# A nanobody against an RNA polymerase alpha C-terminal domain protein

A phenylalanine in a flexible-looking loop of the target offers a binder a broad, greasy ring to lean on. Nearby lie two helices, bearing leucines and acidic side chains, and a basic stretch near the end of the chain. The target is an RNA polymerase alpha subunit C-terminal domain-containing protein from a Planctomycetaceae bacterium, and the binder is a nanobody. All structures and binding outcomes here are computer predictions, not measurements.

Target sequence: MGVRSLGDLTRTSEQELLTSKNFGETSLIEIRDMLHSKGLDLGQFAHERSEPEPSFDTSNMSPDEQALLDRPIADLNLSVRARKCMVRLGISTIGELARRSQDDLLECKNFGVTSLNEVREKLGQLNLKLRGD

Starting nanobody: QVQLQESGGGLVQAGGSLRLSCAASAADISNYNMGWYRQAPGKERAAAAAATFLGTTRAADSVKGRFTISRDNAKNTVYLQMNSLKPEDTAVYYCAARWFGDDEYDYWGQGTQVTVSS

Predicted structure:
């Protein structure tokens, strides 16, 4: 049975214990009573072991992705006007810039269509776009 | 914003293959992370496969080696090639999109049914 702890017992169903050879109903009662004395129950988390389909987190970036997005905004060699907008919006990396929309940038003082086109051109050289582009 | 429409589902015998397509519109997917999710009867929706905007792909352990996600940014389309299908693969399959760097998928298709008969 491989049960090594009280935590193991809370994750082990009654059915699993009863299907083990040489494990009698008397022993099950004793185990259940011991768990109940500690405020626990046999198999109370067995659902978590028997039901979950394996999942994976698709939000993780590859090292190459992370390196691209973490590059400093200075690498774009933006005009002074565009750089002032980056500072005002708290944009310090290329990734932070690429997650912004045109509307976000156009709300910056002294940032207009010429600056927006500059930003789009520089991002496009990296195969990136502003959000919503 | 981005709108997604799945197609290619249907009824197939165990051991068979299907290719799902996800056509995107209203936005270019080149900077979106794309995924395929599925929801089997009585189960919660779970990720099956994903492709990042840079082309890195992953698949859930339950379908690894059998399902392959691919993306064609020029056609604004994502595919799921499903081989060696099993009755356990029966589910509604959803295409999903997440702007890179976002934590959650905000854009979903309507889903396409895949039914695998024994």
């Amino acid at each position: 049975m491989g049960v090594r702890s009280l935590g193991d017992l809370t994750r082990t169903s009654e059915q699993e214990l009863l299907t083990s050879k040489n494990f009698g109903e008397t022993s099950l009662i004793e185990i259940r009573d011991m768990l109940h004395s500690k405020g626990l129950d046999l198999g109370q988390f067995a659902h978590e072991r028997s039901e979950p389909e394996p999942s994976f987190d698709t939000s993780n970036m590859s090292p190459d992705e992370q390196a691209l997005l973490d590059r400093p905004i200075a690498d774009l060699n933006l005009s002074v006007r565009a750089r002032k907008c980056m500072v005002r919006l708290g944009i310090s990396t290329i990734g932070e810039l690429a997650r912004r929309s045109q509307d976000d940038l156009l709300e910056c003082k002294n940032f207009g269509v010429t600056s927006l086109n500059e930003v789009r051109e520089k991002l496009g050289q990296l195969n990136l776009k502003l959000r919503g582009d | 914003q981005v709108q997604l429409q799945e197609s290619g589902g249907g009824l197939v015998q165990a051991g068979g293959s299907l290719r799902l397509s996800c056509a995107a519109s209203a936005a270019d997917i080149s900077n979106y992370n794309m995924g395929w999710y599925r929801q089997a009867p009585g189960k919660e929706r779970a990720a099956a496969a994903a492709a990042t905007f840079l082309g890195t792909t992953r698949a859930a352990d339950s379908v690894k080696g059998r399902f392959t996600i691919s993306r064609d940014n020029a056609k604004n389309t994502v595919y799921l090639q499903m081989n060696s299908l099993k009755p356990e693969d029966t589910a509604v399959y959803y295409c999903a999109a997440r702007w890179f760097g976002d934590d959650e998928y905000d854009y979903w298709g309507q889903g396409t049914q895949v039914t695998v008969s024994s």

Numbering runs sequentially along each chain, without an antibody numbering scheme. Edits always refer to the binder, and each round modifies the running best, initially the starting nanobody.

## The target's loops

Round 1 makes R98D in CDR3, and the variant is predicted to bind worse. The arginine donated a hydrogen bond to the backbone of target T58 and rested against S59. The aspartate variant has no reliable placement on the target, plausibly because a short carboxylate can neither reach as far nor donate that bond.

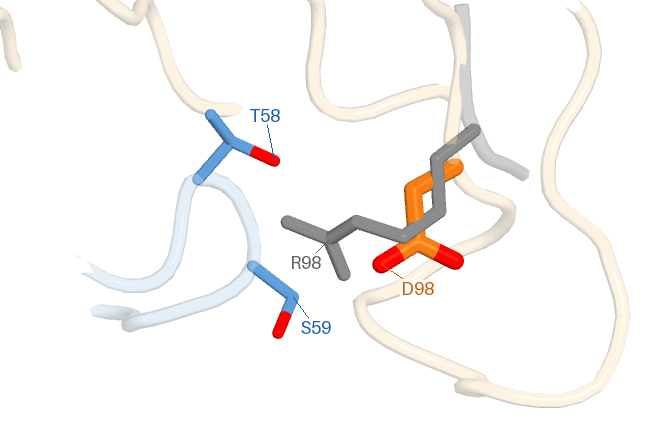
R98D beside target T58 and S59, with the old side chain gray, the new one orange and target residues blue. The close-ups each come from a single predicted structure, whose polar contacts are dashed; the discussion ignores those that don't recur across predictions.

In round 2, N31S + T56H comes out behind in the prediction. Binder N31, in CDR1, hydrogen-bonded to the backbone of target N127 and K129, while binder T56, in CDR2, only grazed target S62. Serine may be too short for those bonds, but the variant's position is uncertain and histidine could share the blame.

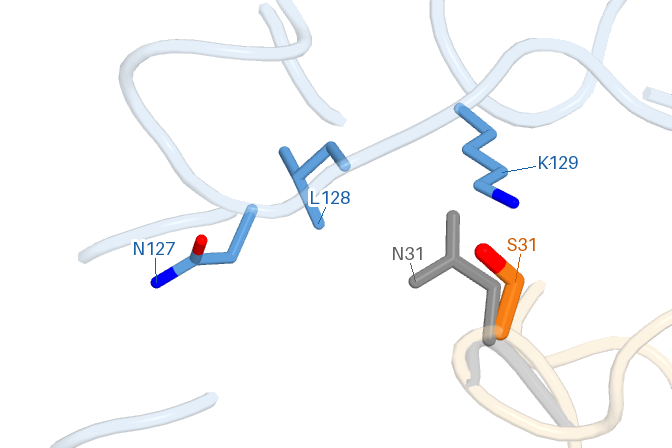
N31S overlaid on the earlier pose, near target N127, L128 and K129.

Round 3, D28N + F53M + W99R, scores far below the running best. It removes the charge that paired with target K129, a CDR2 ring lying against target E65 and L128, and a CDR3 ring against target L130 and R131. No dependable complex emerges, and the three effects cannot be separated.

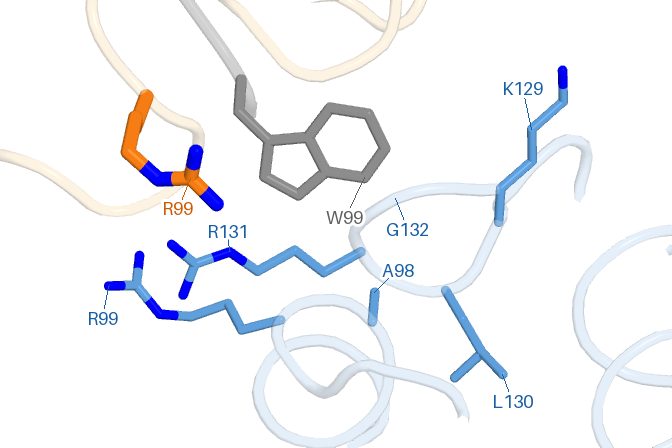
W99R with target A98, R99 and K129 through G132.

## The helical face

With T52G + F53P + G101I in round 4, the modelled interaction gets much weaker. Binder T52 and F53 both leaned on target E65, and binder G101 just brushed target M61 and R99. Glycine and proline offer less surface and could reshape CDR2, though no trustworthy structure shows this.

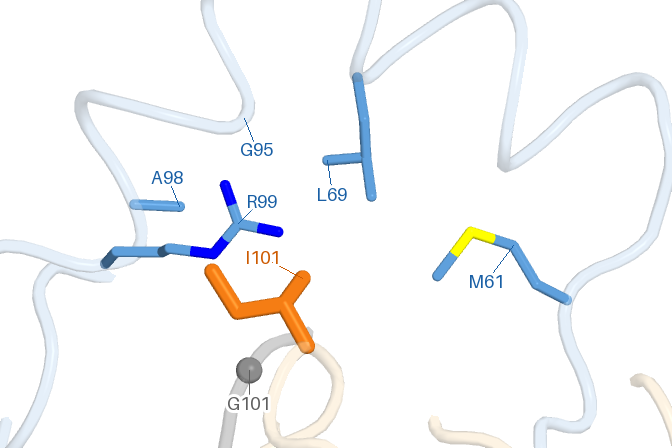
G101I among target M61, L69, G95, A98 and R99.

Round 5 pairs N31D + G101R and is expected to be a much weaker binder. Aspartate lacks the amide donor that asparagine offered the target backbone, while arginine adds bulk and charge to CDR3. With no settled binding mode, either could be responsible.

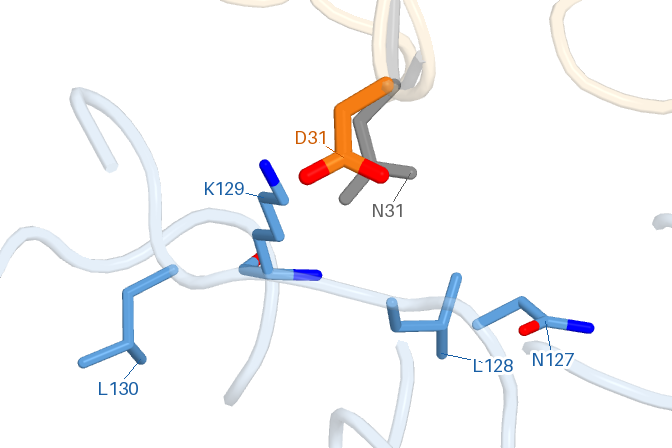
N31D superimposed on the earlier pose, beside target N127 through L130.

T52V + F53L, in round 6, falls far behind in the prediction and cannot be placed reliably. Valine keeps threonine's shape without its hydroxyl, and leucine is greasy but smaller than phenylalanine. The patch around target E65 and L128 seems to need more than hydrophobicity alone.

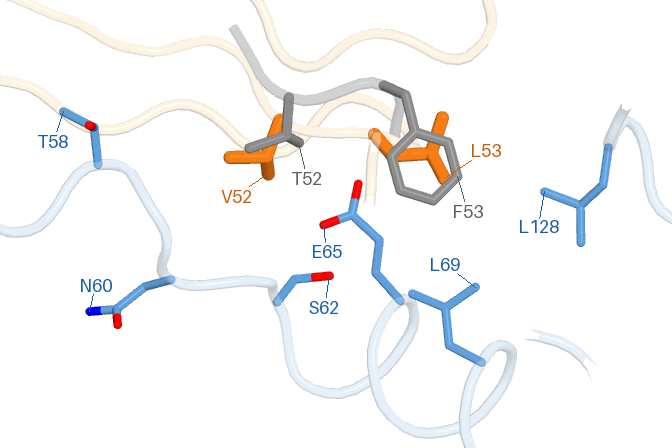
T52V + F53L with target residues including E65, L69 and L128.

Round 7 tries G101F alone, which is predicted to bind worse. Glycine made almost no contact, so the loss of a credible pose suggests that a rigid ring fits poorly here or disturbs the loop.

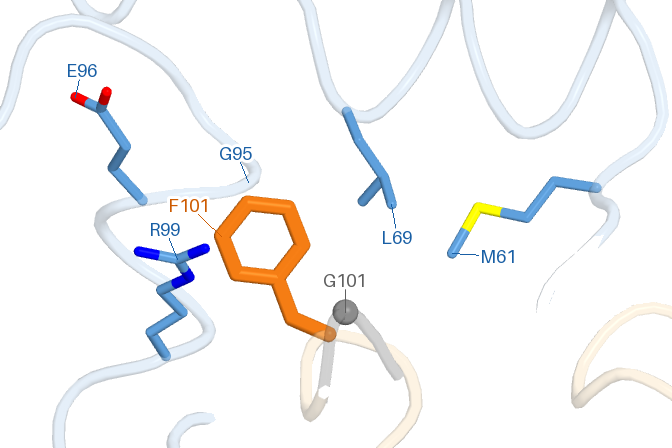
G101F near target M61, L69, G95, E96 and R99.

Round 8, A50S + T56R + F100W, scores about level with the running best. Tryptophan keeps the phenylalanine's contacts with target L69 and A98 and adds M61 and R99, and the new arginine settles against target S62. However, binder position 50 loses target F56, and binder W99 loses target L130. Gains and losses may cancel. The starting nanobody remains the running best.

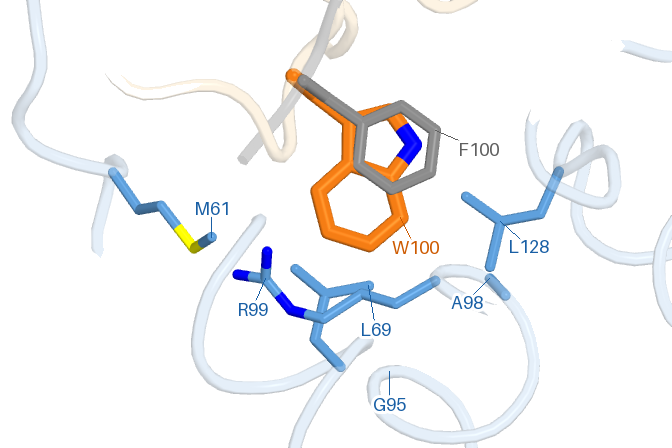
F100W with the old binder laid onto the new pose, near target M61, L69, A98, R99 and L128.

## The rim of the interface

In round 9, R58Q + W99Q + Y105G is predicted to bind better, and it becomes the running best. In CDR2, Q58 still lies against target F56. In CDR3, Q99 only skims target A98, R99 and R131, and G105 gives up the tyrosine's contact with target T58.

The nanobody also shifts. Binder N33 gains a hydrogen bond to the backbone of target T58, binder S30 meets target K129, and binder N31 trades target N127 for A98. Removing bulky side chains may permit a better overall fit, but no single edit can be credited.

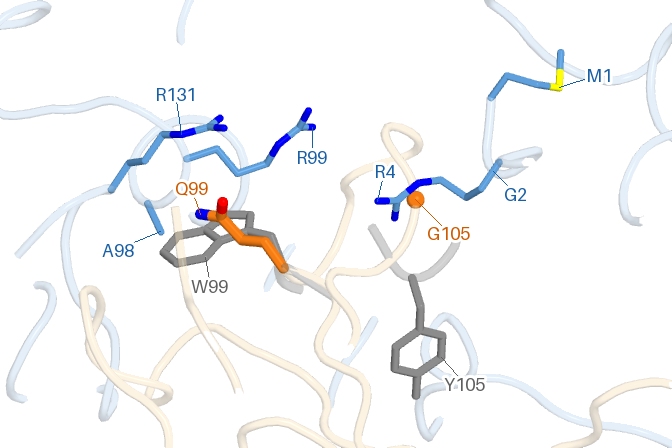
W99Q + Y105G with the old binder laid onto the new pose, and target residues including A98, R99 and R131.

Round 10 adds N31Y + D103W, and the modelled interaction gets far weaker, with no convincing pose. Binder D103 had no lasting target contact, whereas N31 bonded to the backbone of target A98 and K129. A tyrosine probably cannot fit the same bonding geometry, although the tryptophan may also interfere.

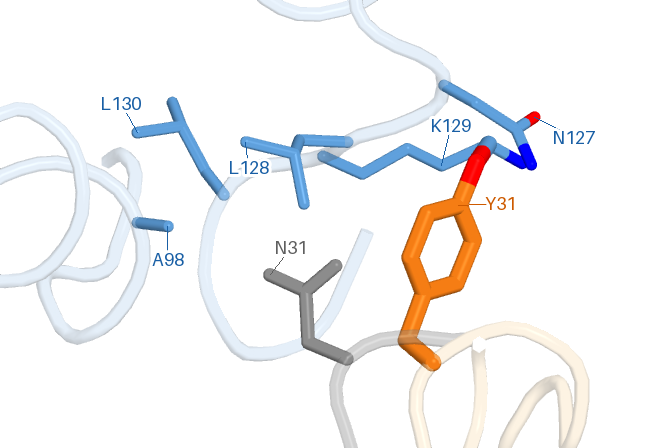
N31Y beside target A98 and N127 through L130.

N31L + Q99Y + G105Y scores below the running best in round 11. Binder Y99 hydrogen-bonds to the backbone of target A98 and R131, and Y105 to target T58. Yet leucine, while touching target K129, cannot make the asparagine's hydrogen bonds. The pose shifts, gaining a salt bridge from binder R38 to target E53 but losing the contacts of binder S30 and N33. New contacts apparently do not repay those displaced.

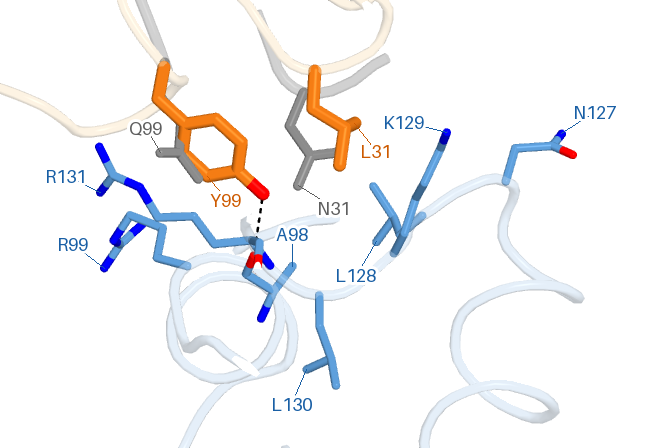
Q99Y + N31L with target A98, R99 and N127 through R131.

Round 12 makes G55A in CDR2, which is expected to be a weaker binder. The glycine's faint contact with target E65 disappears, and farther away binder R98 and D106 lose their hydrogen bonds to target T58. Local contacts do not explain this, though the loop may need glycine's backbone freedom.

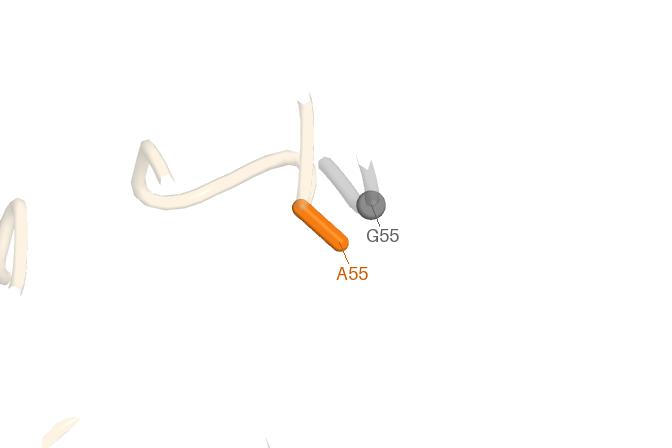
G55A, with no target residue close enough to be drawn.

In round 13, S30T + A59L comes out ahead in the prediction and is carried forward. Threonine keeps the contact with target K129 and adds L128, while leucine, like alanine, merely brushes target F56. Threonine's extra methyl group is a plausible cause, but it is not tested alone.

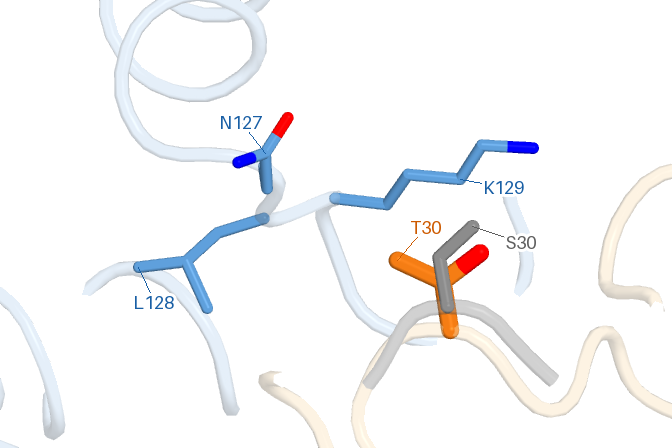
S30T beside target N127, L128 and K129.

## The tip of CDR3

Round 14 makes G101R on its own, and the modelled interaction gets stronger, giving a new running best. Where glycine scarcely reached target R99, arginine forms a salt bridge with target D70, hydrogen-bonds to the side chain and backbone of Q66, and lies along L69. Its own backbone bonds to target R99. A flexible stalk with a charged tip seems well matched to this greasy surface with an acidic edge. The same edit lost in round 5, but alongside N31D and in an earlier design.

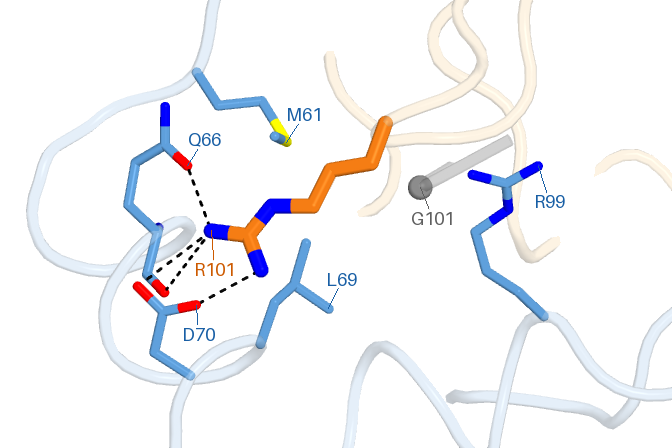
G101R with target M61, Q66, L69, D70 and R99.

Round 15, R98Y + R101I, is predicted to bind far worse, and no reliable complex forms. It replaces both the arginine bonded to target T58 and the one paired with target D70. Neither replacement is charged, and isoleucine has no polar group to reach for target Q66.

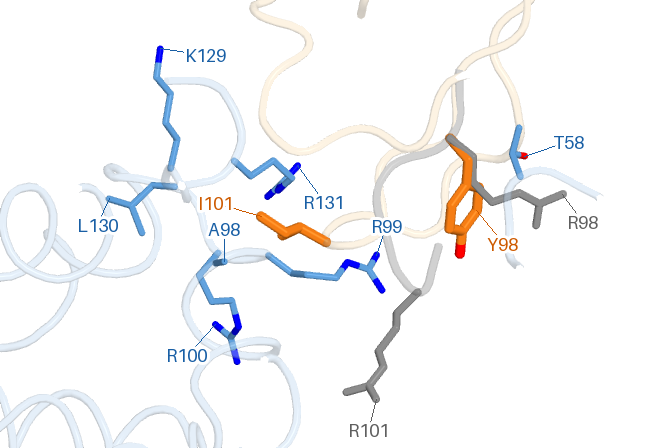
R98Y + R101I overlaid on the earlier pose, with target residues including T58, R99 and R131.

## What the target wants

The overall best is the round 14 design, carrying S30T + R58Q + A59L + W99Q + G101R + Y105G. It is predicted to bind far better than the start, with a confidently modelled interface.

Final nanobody: QVQLQESGGGLVQAGGSLRLSCAASAADITNYNMGWYRQAPGKERAAAAAATFLGTTQLADSVKGRFTISRDNAKNTVYLQMNSLKPEDTAVYYCAARQFRDDEGDYWGQGTQVTVSS

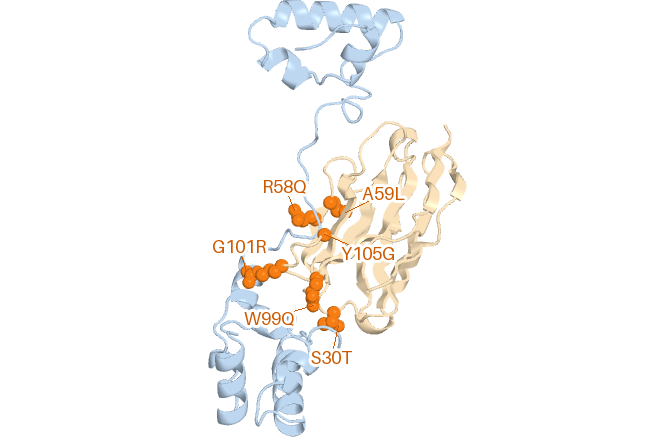
The final complex, with the target pale blue, the binder pale orange and changed side chains as orange spheres.

The predictions favor aromatic rings at binder positions 53 and 100, against target M61, L69 and L128, with a long, basic side chain at 101 reaching target D70. They favor hydrogen-bonding partners for target T58 (binder N33, Y37, R98 and D106) and target E65 (binder T52 and T56). Around target K129, the favored design uses acidic D28, compact T30 and the amide of N31. Binder A47, A50 and Q58 cover target F56.

Predicted binding falls with aspartate at binder position 98, alanine at 55 or phenylalanine at 101. Replacing N31 or F53 and restoring bulky rings at 99 and 105 also look best avoided, though that evidence comes only from combined edits.